The target is an HTH marR-type domain-containing protein from an unclassified Rhodococcus.

Target sequence: MTQYTVLLTLSDVPDMSGAQLARSCGVTQQSMAGVLNGLHRKRLIARQQSDTHGRVVLSNITSEGSLVLGRALIDVERVERTLAGSFTPEEHAAFCDFLVRTSAVFTGDALD

Starting minibinder: SSIEERIKRIYEKMVKIMSSEEGKRLFKEVIEAVEKGDDERVKELLKEAKEAFGDDFNIFIIALGYVEVVDPELGEKLVEAIRKAN

Predicted starting complex, target first:
Amino acid sequence: MTQYTVLLTLSDVPDMSGAQLARSCGVTQQSMAGVLNGLHRKRLIARQQSDTHGRVVLSNITSEGSLVLGRALIDVERVERTLAGSFTPEEHAAFCDFLVRTSAVFTGDALD
Amino acid sequence: SSIEERIKRIYEKMVKIMSSEEGKRLFKEVIEAVEKGDDERVKELLKEAKEAFGDDFNIFIIALGYVEVVDPELGEKLVEAIRKAN
Repeated sequence: MTQYTVLLTLSDVPDMSGAQLARSCGVTQQSMAGVLNGLHRKRLIARQQSDTHGRVVLSNITSEGSLVLGRALIDVERVERTLAGSFTPEEHAAFCDFLVRTSAVFTGDALD
Repeated sequence: SSIEERIKRIYEKMVKIMSSEEGKRLFKEVIEAVEKGDDERVKELLKEAKEAFGDDFNIFIIALGYVEVVDPELGEKLVEAIRKAN
């Protein structure tokens, strides 16, 4: 759960420190350090030192991290659709229309 | 909740990228290159996408991953191609 929340946060907001992530996820900085180490070993995040903020380490999601998060979002969407009502009808329709149009362009045009 | 709000923002960013001409073109070209196994072309296109979308590049990658919903085999090829490009 914490690893998912970290990836979700970093996909929305880049360049976050361990302290910022700990606050966002509601855990201690020590606990977050362990989570970030694990994500880094899995190559799901990258770390850089910030030149502008002293030696603060900033985290960003990687392409592999984005794919992992995307799979989790797909699973959440399937559950939400079967349970109904977590998004406004407008939000749900827009997202489904986007997926259908993207899929139709891909399956119809990309294979020509 | 803050989680729901973040998911909503991710969806909004994804819709914005994929509604743009640049997003549509890059999505199509990446998928075509993945189908052909053209790993060098995939690297070039991902570099172009990173330049185009900046901080939202990861959102473009999430969007690419949705191809798995339509074509699971192609989804697996995409994951492999992304790993090779990193």

Every structure and binding effect here comes from computation, not from measurement.

## Variant 1

We begin with Ile62Gly, in the binder's fourth helix, where the isoleucine rests against the target's Ser66. Compared with the parent sequence, meaning the best design so far, the swap is predicted to be harmful, so we leave it behind. The binder can no longer be placed with confidence. Glycine removes the side chain and tends to loosen helices, and either effect could be responsible.

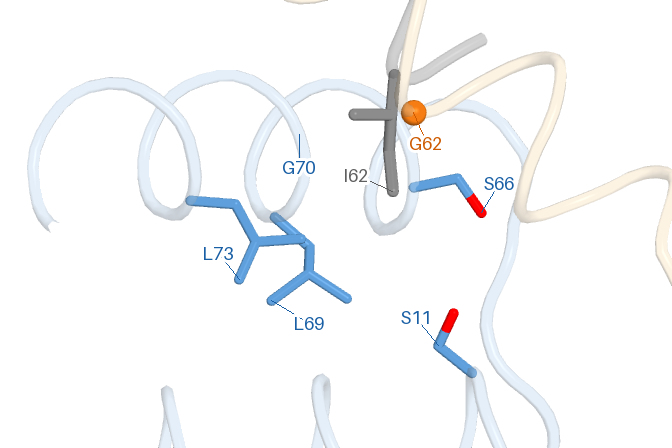
Ile62Gly near the target's Ser66, Leu69 and Gly70, with the old side chain gray, the new one orange and target residues blue. In every panel, a dashed line is a polar contact in that particular model; the text follows the consensus of the predictions, so the two can differ.

## Variant 2

Next comes Met14Leu + Lys28Glu + Ile59Thr + Ile82Leu, spread over four binder helices. Met14 touches the target's Phe95, Ile59 its Ser11, and Ile82 its Ser63 and Leu67, while Lys28 has no lasting partner. Predicted affinity decreases, and the parent stays. With no reliable model of the complex, we cannot assign blame among the swaps.

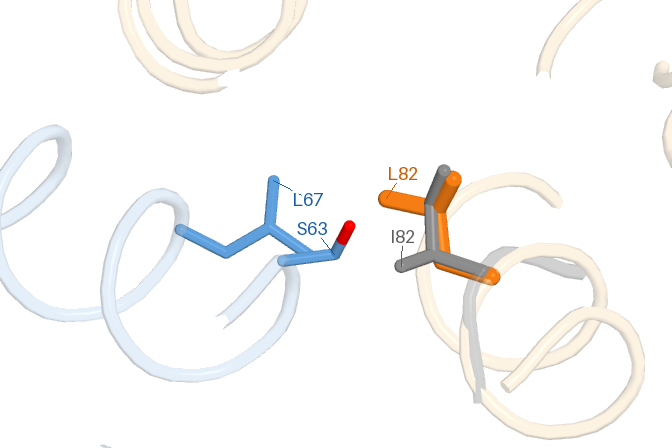
Ile82Leu, overlaid on the earlier pose, beside the target's Ser63 and Leu67.

## Variant 3

Tyr11Phe + Lys13Ser + Met14Val + Met18Gly reworks the first helix. Tyr11 hydrogen-bonds to the target's Glu77 and touches Phe87, Lys13 forms a salt bridge with its Asp12, and the methionines meet its Phe95 and Phe98. The set is expected to hurt and is dropped. Its docking is uncertain, perhaps because it removes polar partners and hydrophobic bulk together.

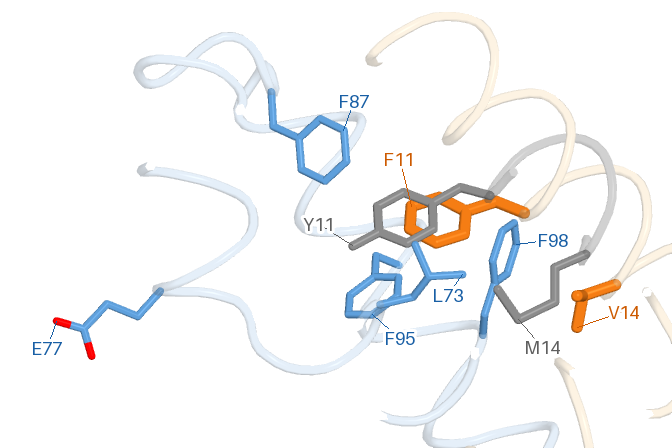
Tyr11Phe and Met14Val among the target's Glu77, Phe87, Phe95 and Phe98.

## Variant 4

Now take Arg6Ala + Phe27Leu. Arg6, in the first helix, lies along the target's Leu8 and Thr9 and pairs with Asp12; Phe27, in the second, touches its Thr102. This is a predicted loss, so we keep the parent. No dependable pose emerges. Alanine cannot bond to the aspartate, which may matter, though the leucine could also contribute.

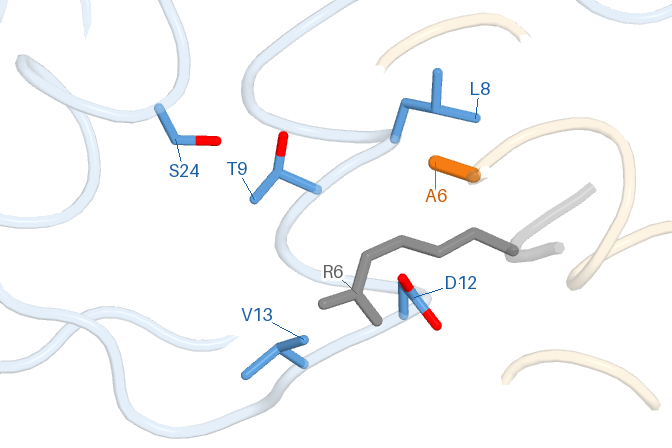
Arg6Ala facing the target's Leu8, Thr9 and Asp12.

## Variant 5

In Val69Ser + Asn86Thr, the fourth-helix valine starts against the target's Ile74, and the terminal asparagine only grazes its Ser63 and Glu64. The pair is predicted to be harmless, but brings no advantage and is not adopted. Ser69 still reaches the target's Ile74, and Thr86 settles on its Ser63. The binder shifts, and contacts gained and lost elsewhere may cancel out.

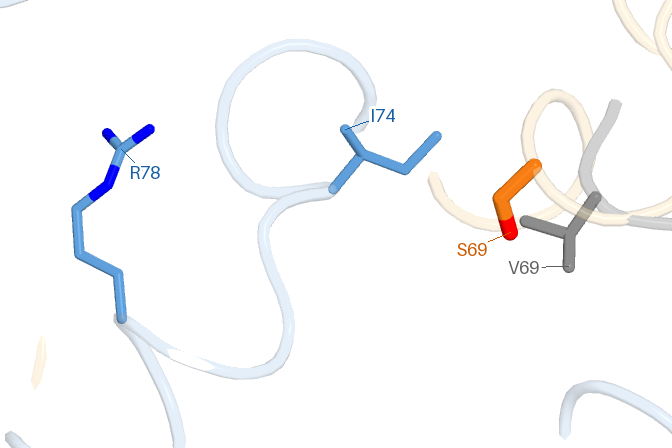
Val69Ser with the target's Ile74 and Arg78.

## Variant 6

Tyr66Lys + Glu68Ser changes the fourth helix. Tyr66 sits among the target's Ile74, Phe95 and Leu99, and Glu68 makes a salt bridge with its Arg71. Predicted affinity increases, and this becomes the parent sequence.

Lys66 keeps the target's Phe95 and Leu99 as neighbors and adds a salt bridge to Glu77, while Ser68 still touches its Arg71. Lysine may suit this spot because its hydrocarbon stem can lie against nonpolar groups while its tip reaches an acid. The swaps arrive together, though, so their shares are unclear.

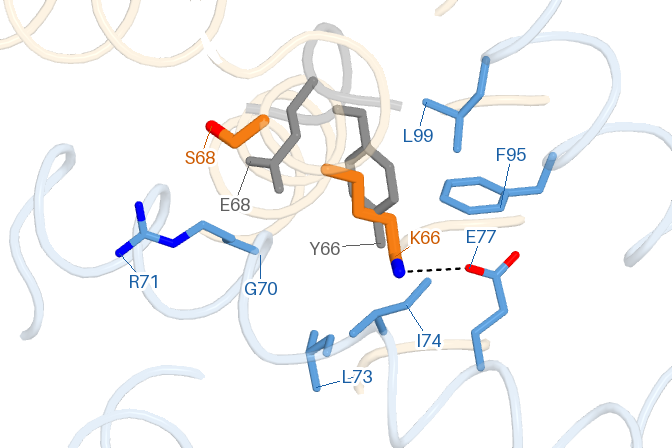
Tyr66Lys and Glu68Ser near the target's Arg71, Glu77, Phe95 and Leu99.

## Variant 7

Back in the first helix, we have Ile3Pro + Arg6His + Lys13Arg. Ile3 touches the target's Thr5 and Leu8. Arg6 lies along its Leu8 and Thr9 and bonds to Asp12 and Ser24, while Lys13 now only brushes that aspartate. The trio is expected to help, and we carry it forward.

Pro3 has little contact left, but His6 keeps the packing and hydrogen-bonds to the target's Asp12, with which Arg13 forms a salt bridge. Sharing the aspartate this way is a plausible reason for the gain.

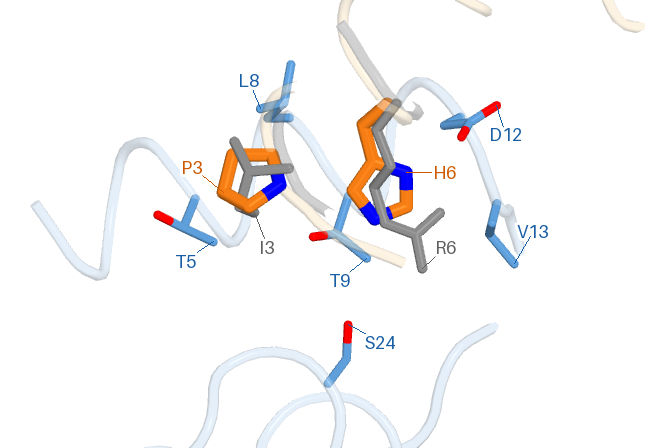
Arg6His and Ile3Pro beside the target's Thr5, Leu8, Thr9 and Asp12.

## Variant 8

Leu78Pro replaces a fifth-helix residue that leans on the target's Leu67. The swap is predicted to diminish binding and is set aside. Pro78 has no consistent partner, and the binder's Ile82 loses the target's Ser63, although new contacts appear elsewhere. Proline probably both gives up hydrophobic packing and strains the helix.

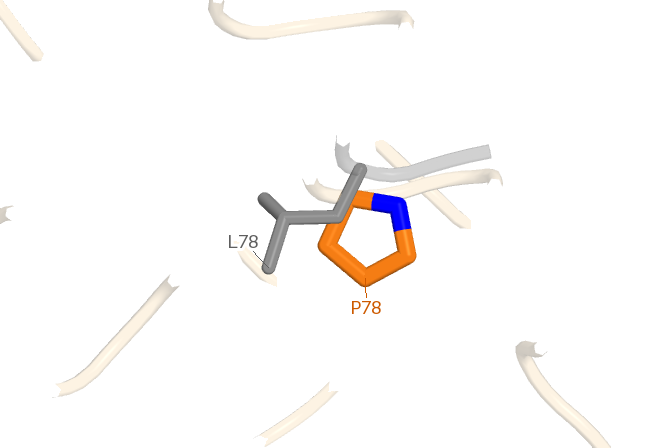
Leu78Pro, with no target residue near enough to be drawn.

## Variant 9

Lys66Tyr restores the starting residue where the lysine currently touches the target's Gly70 and Phe95. The result is a large predicted loss, and Lys66 stays. The model cannot settle on a placement for this variant. As a single swap, it shows that lysine is preferred to tyrosine in this background, perhaps for its flexibility or its charge.

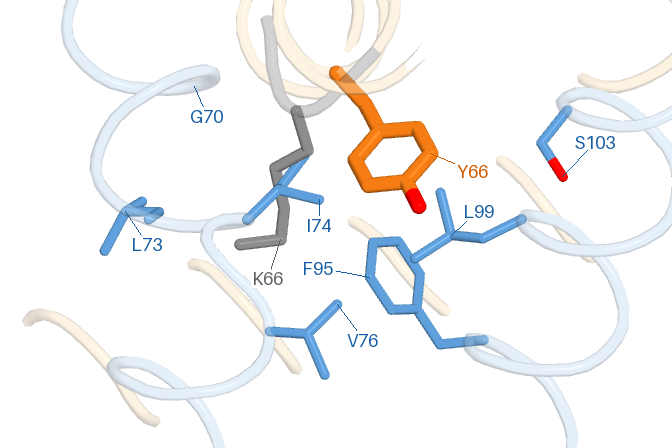
Lys66Tyr among the target's Gly70, Ile74, Phe95 and Leu99.

## Variant 10

Gly65Leu + Val70Asn alters two lightly engaged positions in the fourth helix. Gly65 skims the target's Leu67, Gly70 and Arg71, and Val70 its Ser103. Predicted affinity decreases sharply, so neither swap is kept. There is no trustworthy pose to inspect. Leucine may be too large where glycine lets the helices approach closely, but the asparagine cannot be ruled out.

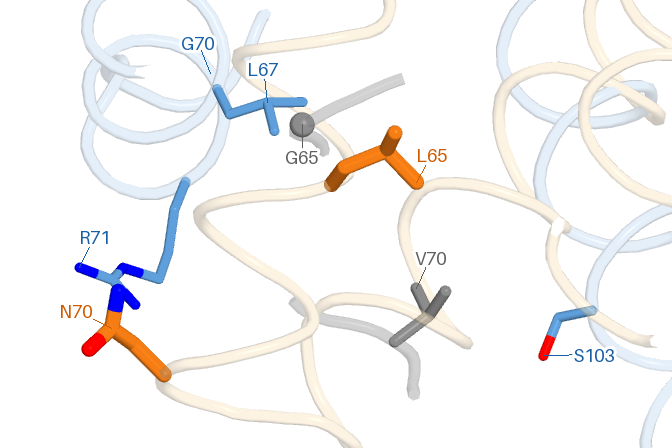
Val70Asn and Gly65Leu, overlaid on the earlier pose, near the target's Leu67, Gly70, Arg71 and Ser103.

## Variant 11

Arg83Trp, in the fifth helix, replaces a salt-bridge partner of the target's Glu64. Predicted affinity is essentially unchanged, and the parent stands. Trp83 lies against the target's Leu44 and Glu64, and the binder's Ile62 and Asn86 pick up contacts. Added packing seems to compensate for the missing charge pair.

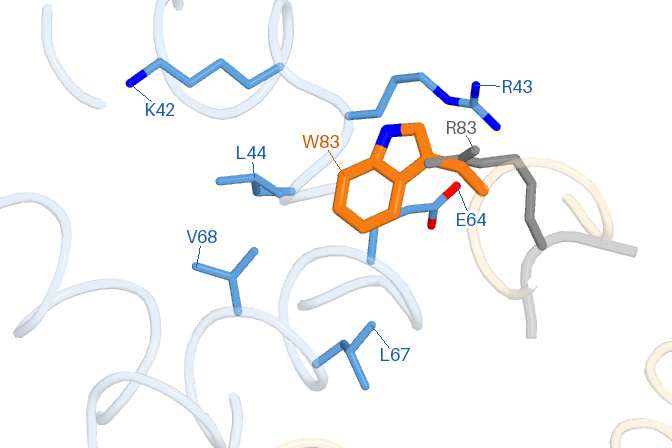
Arg83Trp near the target's Arg43, Leu44 and Glu64.

## Variant 12

Consider Tyr11Lys + Phe27Tyr + Ile61Leu + Ile82Val. Tyr11 currently touches the target's Phe87, and Phe27 its Phe98 and Thr102. Ile61, in the fourth helix, and Ile82, in the fifth, share the target's Ser63 and Leu67, with Ile61 also reaching Ser66. The combination is predicted to boost binding and becomes our parent.

The binder moves, and Lys11 forms a salt bridge with the target's Glu77. Tyr27 leaves the interface, Leu61 keeps both serines, and Val82 retains the isoleucine's partners. The new charge pair is an appealing explanation, but it is not tested alone.

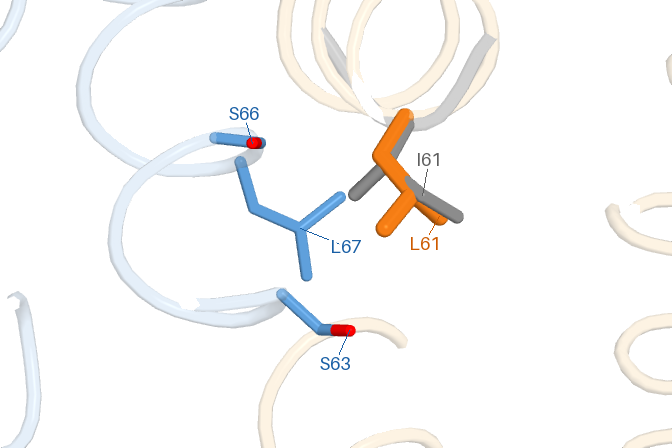
Ile61Leu, with the old binder overlaid on the new pose, beside the target's Ser63, Ser66 and Leu67.

## Variant 13

His6Arg + Lys11Tyr + Leu61Ile returns three positions to their starting residues. His6 hydrogen-bonds to the target's Asp12, Lys11 pairs with its Glu77, and Leu61 touches its Ser63 and Ser66. This is predicted to be harmful, and the parent holds.

Arg6 and Ile61 regain old contacts, but Tyr11 lies on the target's Leu73 and Val76, with no bridge to Glu77. In the shifted pose, the binder's Lys66 and Val69 also lose the target's Ile74. Those losses may outweigh what is recovered.

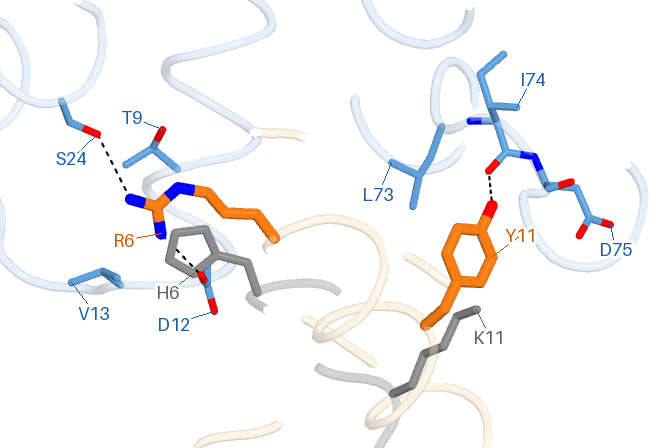
His6Arg and Lys11Tyr near the target's Asp12, Ser24 and Leu73.

## Variant 14

Arg83Asp reverses the charge on the fifth-helix residue paired with the target's Glu64. It is expected to hurt, and we retain arginine. Asp83 puts one acid close to another, and fresh contacts elsewhere do not make up for it. Since neutral tryptophan is tolerated here, repulsion is a likelier cause than the missing bridge alone.

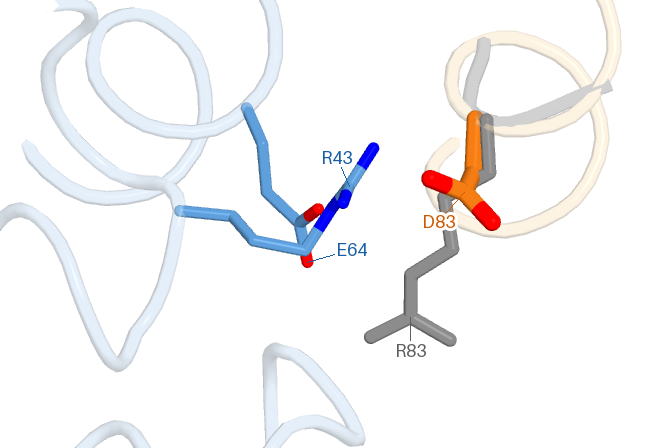
Arg83Asp, with the old binder overlaid on the new pose, by the target's Arg43 and Glu64.

## Variant 15

In Glu4Asp + Val82Met, the first-helix glutamate has no regular partner, while Val82 sits against the target's Ser63 and Leu67. The pair is predicted to diminish binding greatly and is discarded.

Asp4 just grazes the target's Pro89, and Met82 keeps the valine's partners. The binder's Val69 gains contacts, but its Ile7 loses the target's Leu73 and its Val79 loses Leu67. Methionine may crowd its neighbors, though the contacts do not explain so large a drop.

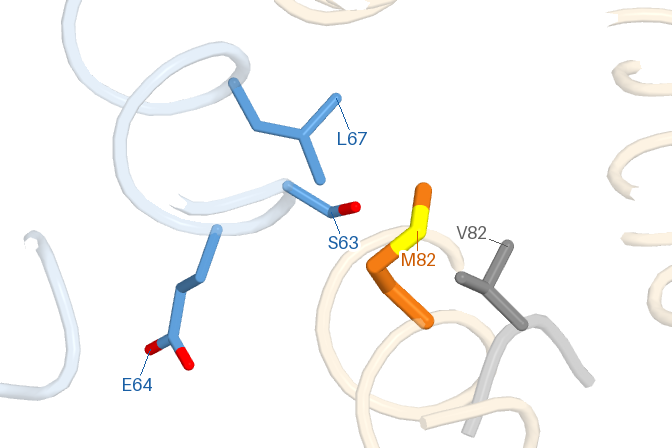
Val82Met beside the target's Ser63, Glu64 and Leu67.

## Variant 16

Next is Glu4Leu + Leu61Phe + Val79Ala + Val82His. Glu4 is unengaged, Leu61 meets the target's Ser63 and Ser66, and both fifth-helix valines touch its Leu67. Predicted affinity decreases steeply, leaving the parent in place. The binder's position becomes uncertain. Two added rings and a shortened side chain may spoil the fit along this target helix, but no swap is isolated.

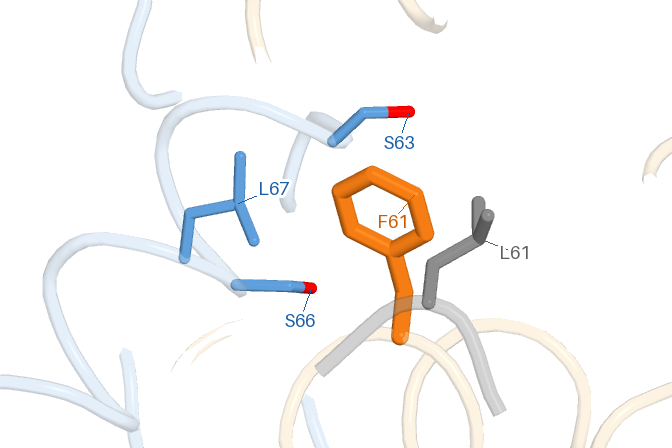
Leu61Phe facing the target's Ser63, Ser66 and Leu67.

## Variant 17

Glu4Arg + Lys66Tyr pairs the unengaged first-helix position with the lysine, now lying against the target's Gly70 and Ile74. We see a heavy predicted loss and keep neither swap. Arg4 finds no partner, while the binder shifts and Tyr66 meets the target's Ile74, Leu99 and Phe106. Given variant 9, tyrosine is the likelier culprit, despite its hydrophobic contacts.

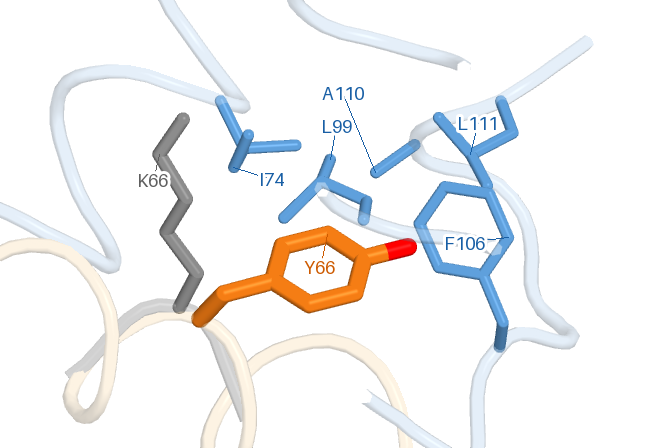
Lys66Tyr, with the old binder overlaid on the new pose, near the target's Ile74, Leu99 and Phe106.

## Variant 18

Ile7Val trims a methyl group from a first-helix residue touching the target's Leu8 and Leu73. The swap is predicted to be helpful and joins the parent sequence. Val7 keeps only the target's Leu8 in this model, so the contacts do not account for the gain. A smaller side chain may simply sit more comfortably.

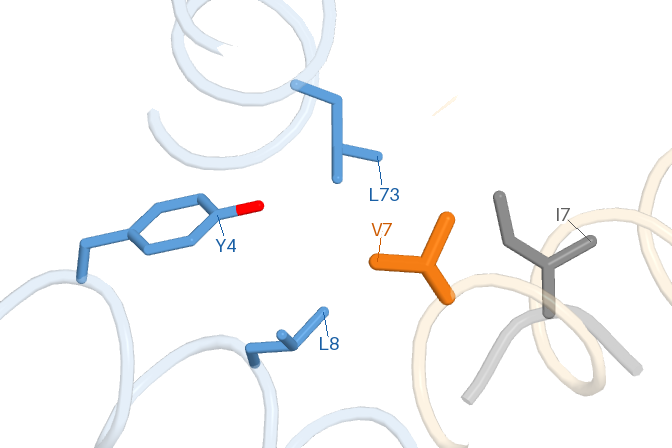
Ile7Val among the target's Tyr4, Leu8 and Leu73.

## Variant 19

Ile31Leu + Val70Glu changes residues in the second and fourth helices, neither now in regular contact with the target. This is a predicted gain, and both swaps are kept. Leu31 stays off the interface, and Glu70 only brushes the target's Arg78. Attraction between those opposite charges could contribute, but no salt bridge appears and the cause remains open.

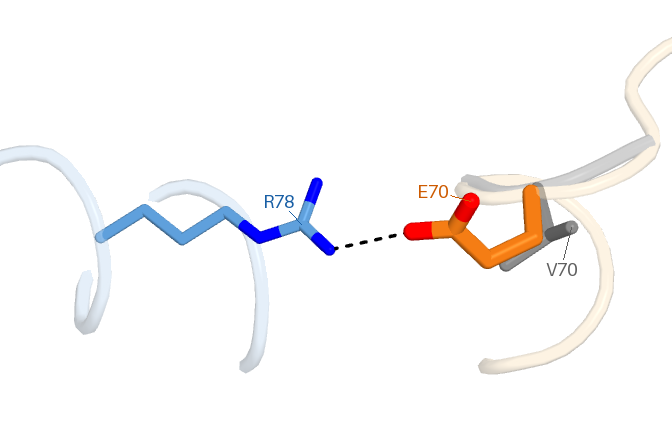
Val70Glu, with the old binder overlaid on the new pose, near the target's Arg78.

## What the predictions favor

Variant 19 is the best design overall, with a confidently modelled interface and far better predicted binding than the start.

Final minibinder: SSPEEHVKRIKERMVKIMSSEEGKRLYKEVLEAVEKGDDERVKELLKEAKEAFGDDFNIFLIALGKVSVEDPELGEKLVEAVRKAN

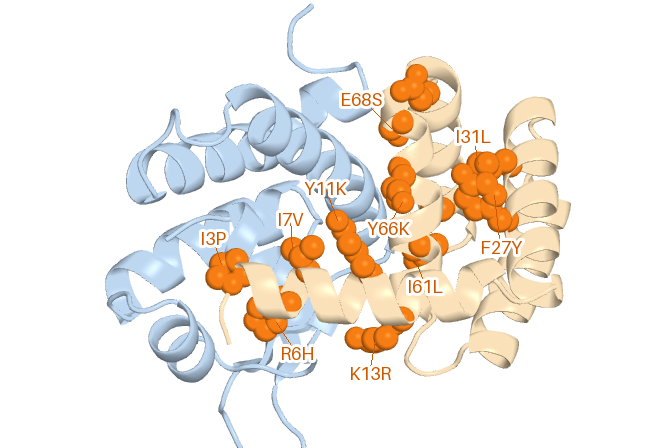
The final complex, with the target pale blue, the binder pale orange and side chains that differ from the start as orange spheres.

The predictions favor a first helix that answers the target's acids. The binder's His6 hydrogen-bonds to the target's Asp12, its Arg9 and Arg13 form salt bridges with the same residue, and its Lys11 pairs with the target's Glu77. Among these, a compact Val7 meets the target's Leu8 and, in the final model, Leu73.

The fourth and fifth helices mostly supply modest aliphatic side chains. The binder's Leu61, Ile62, Leu78, Val79 and Val82 cover the target's stretch from Ser63 to Leu69, especially Leu67. Its Lys66, Ser68 and Val69 continue along the target's Gly70, Arg71 and Ile74, and its Asn58 hydrogen-bonds to the backbone of the target's Ser11. Binder position 83, facing the target's Glu64, accepts arginine or tryptophan.

The clearest things to avoid in the binder are glycine at 62, tyrosine at 66, proline at 78 and aspartate at 83. Extra bulk at 61, 65 or 82 also looks unfavorable, although that evidence comes only from combined swaps.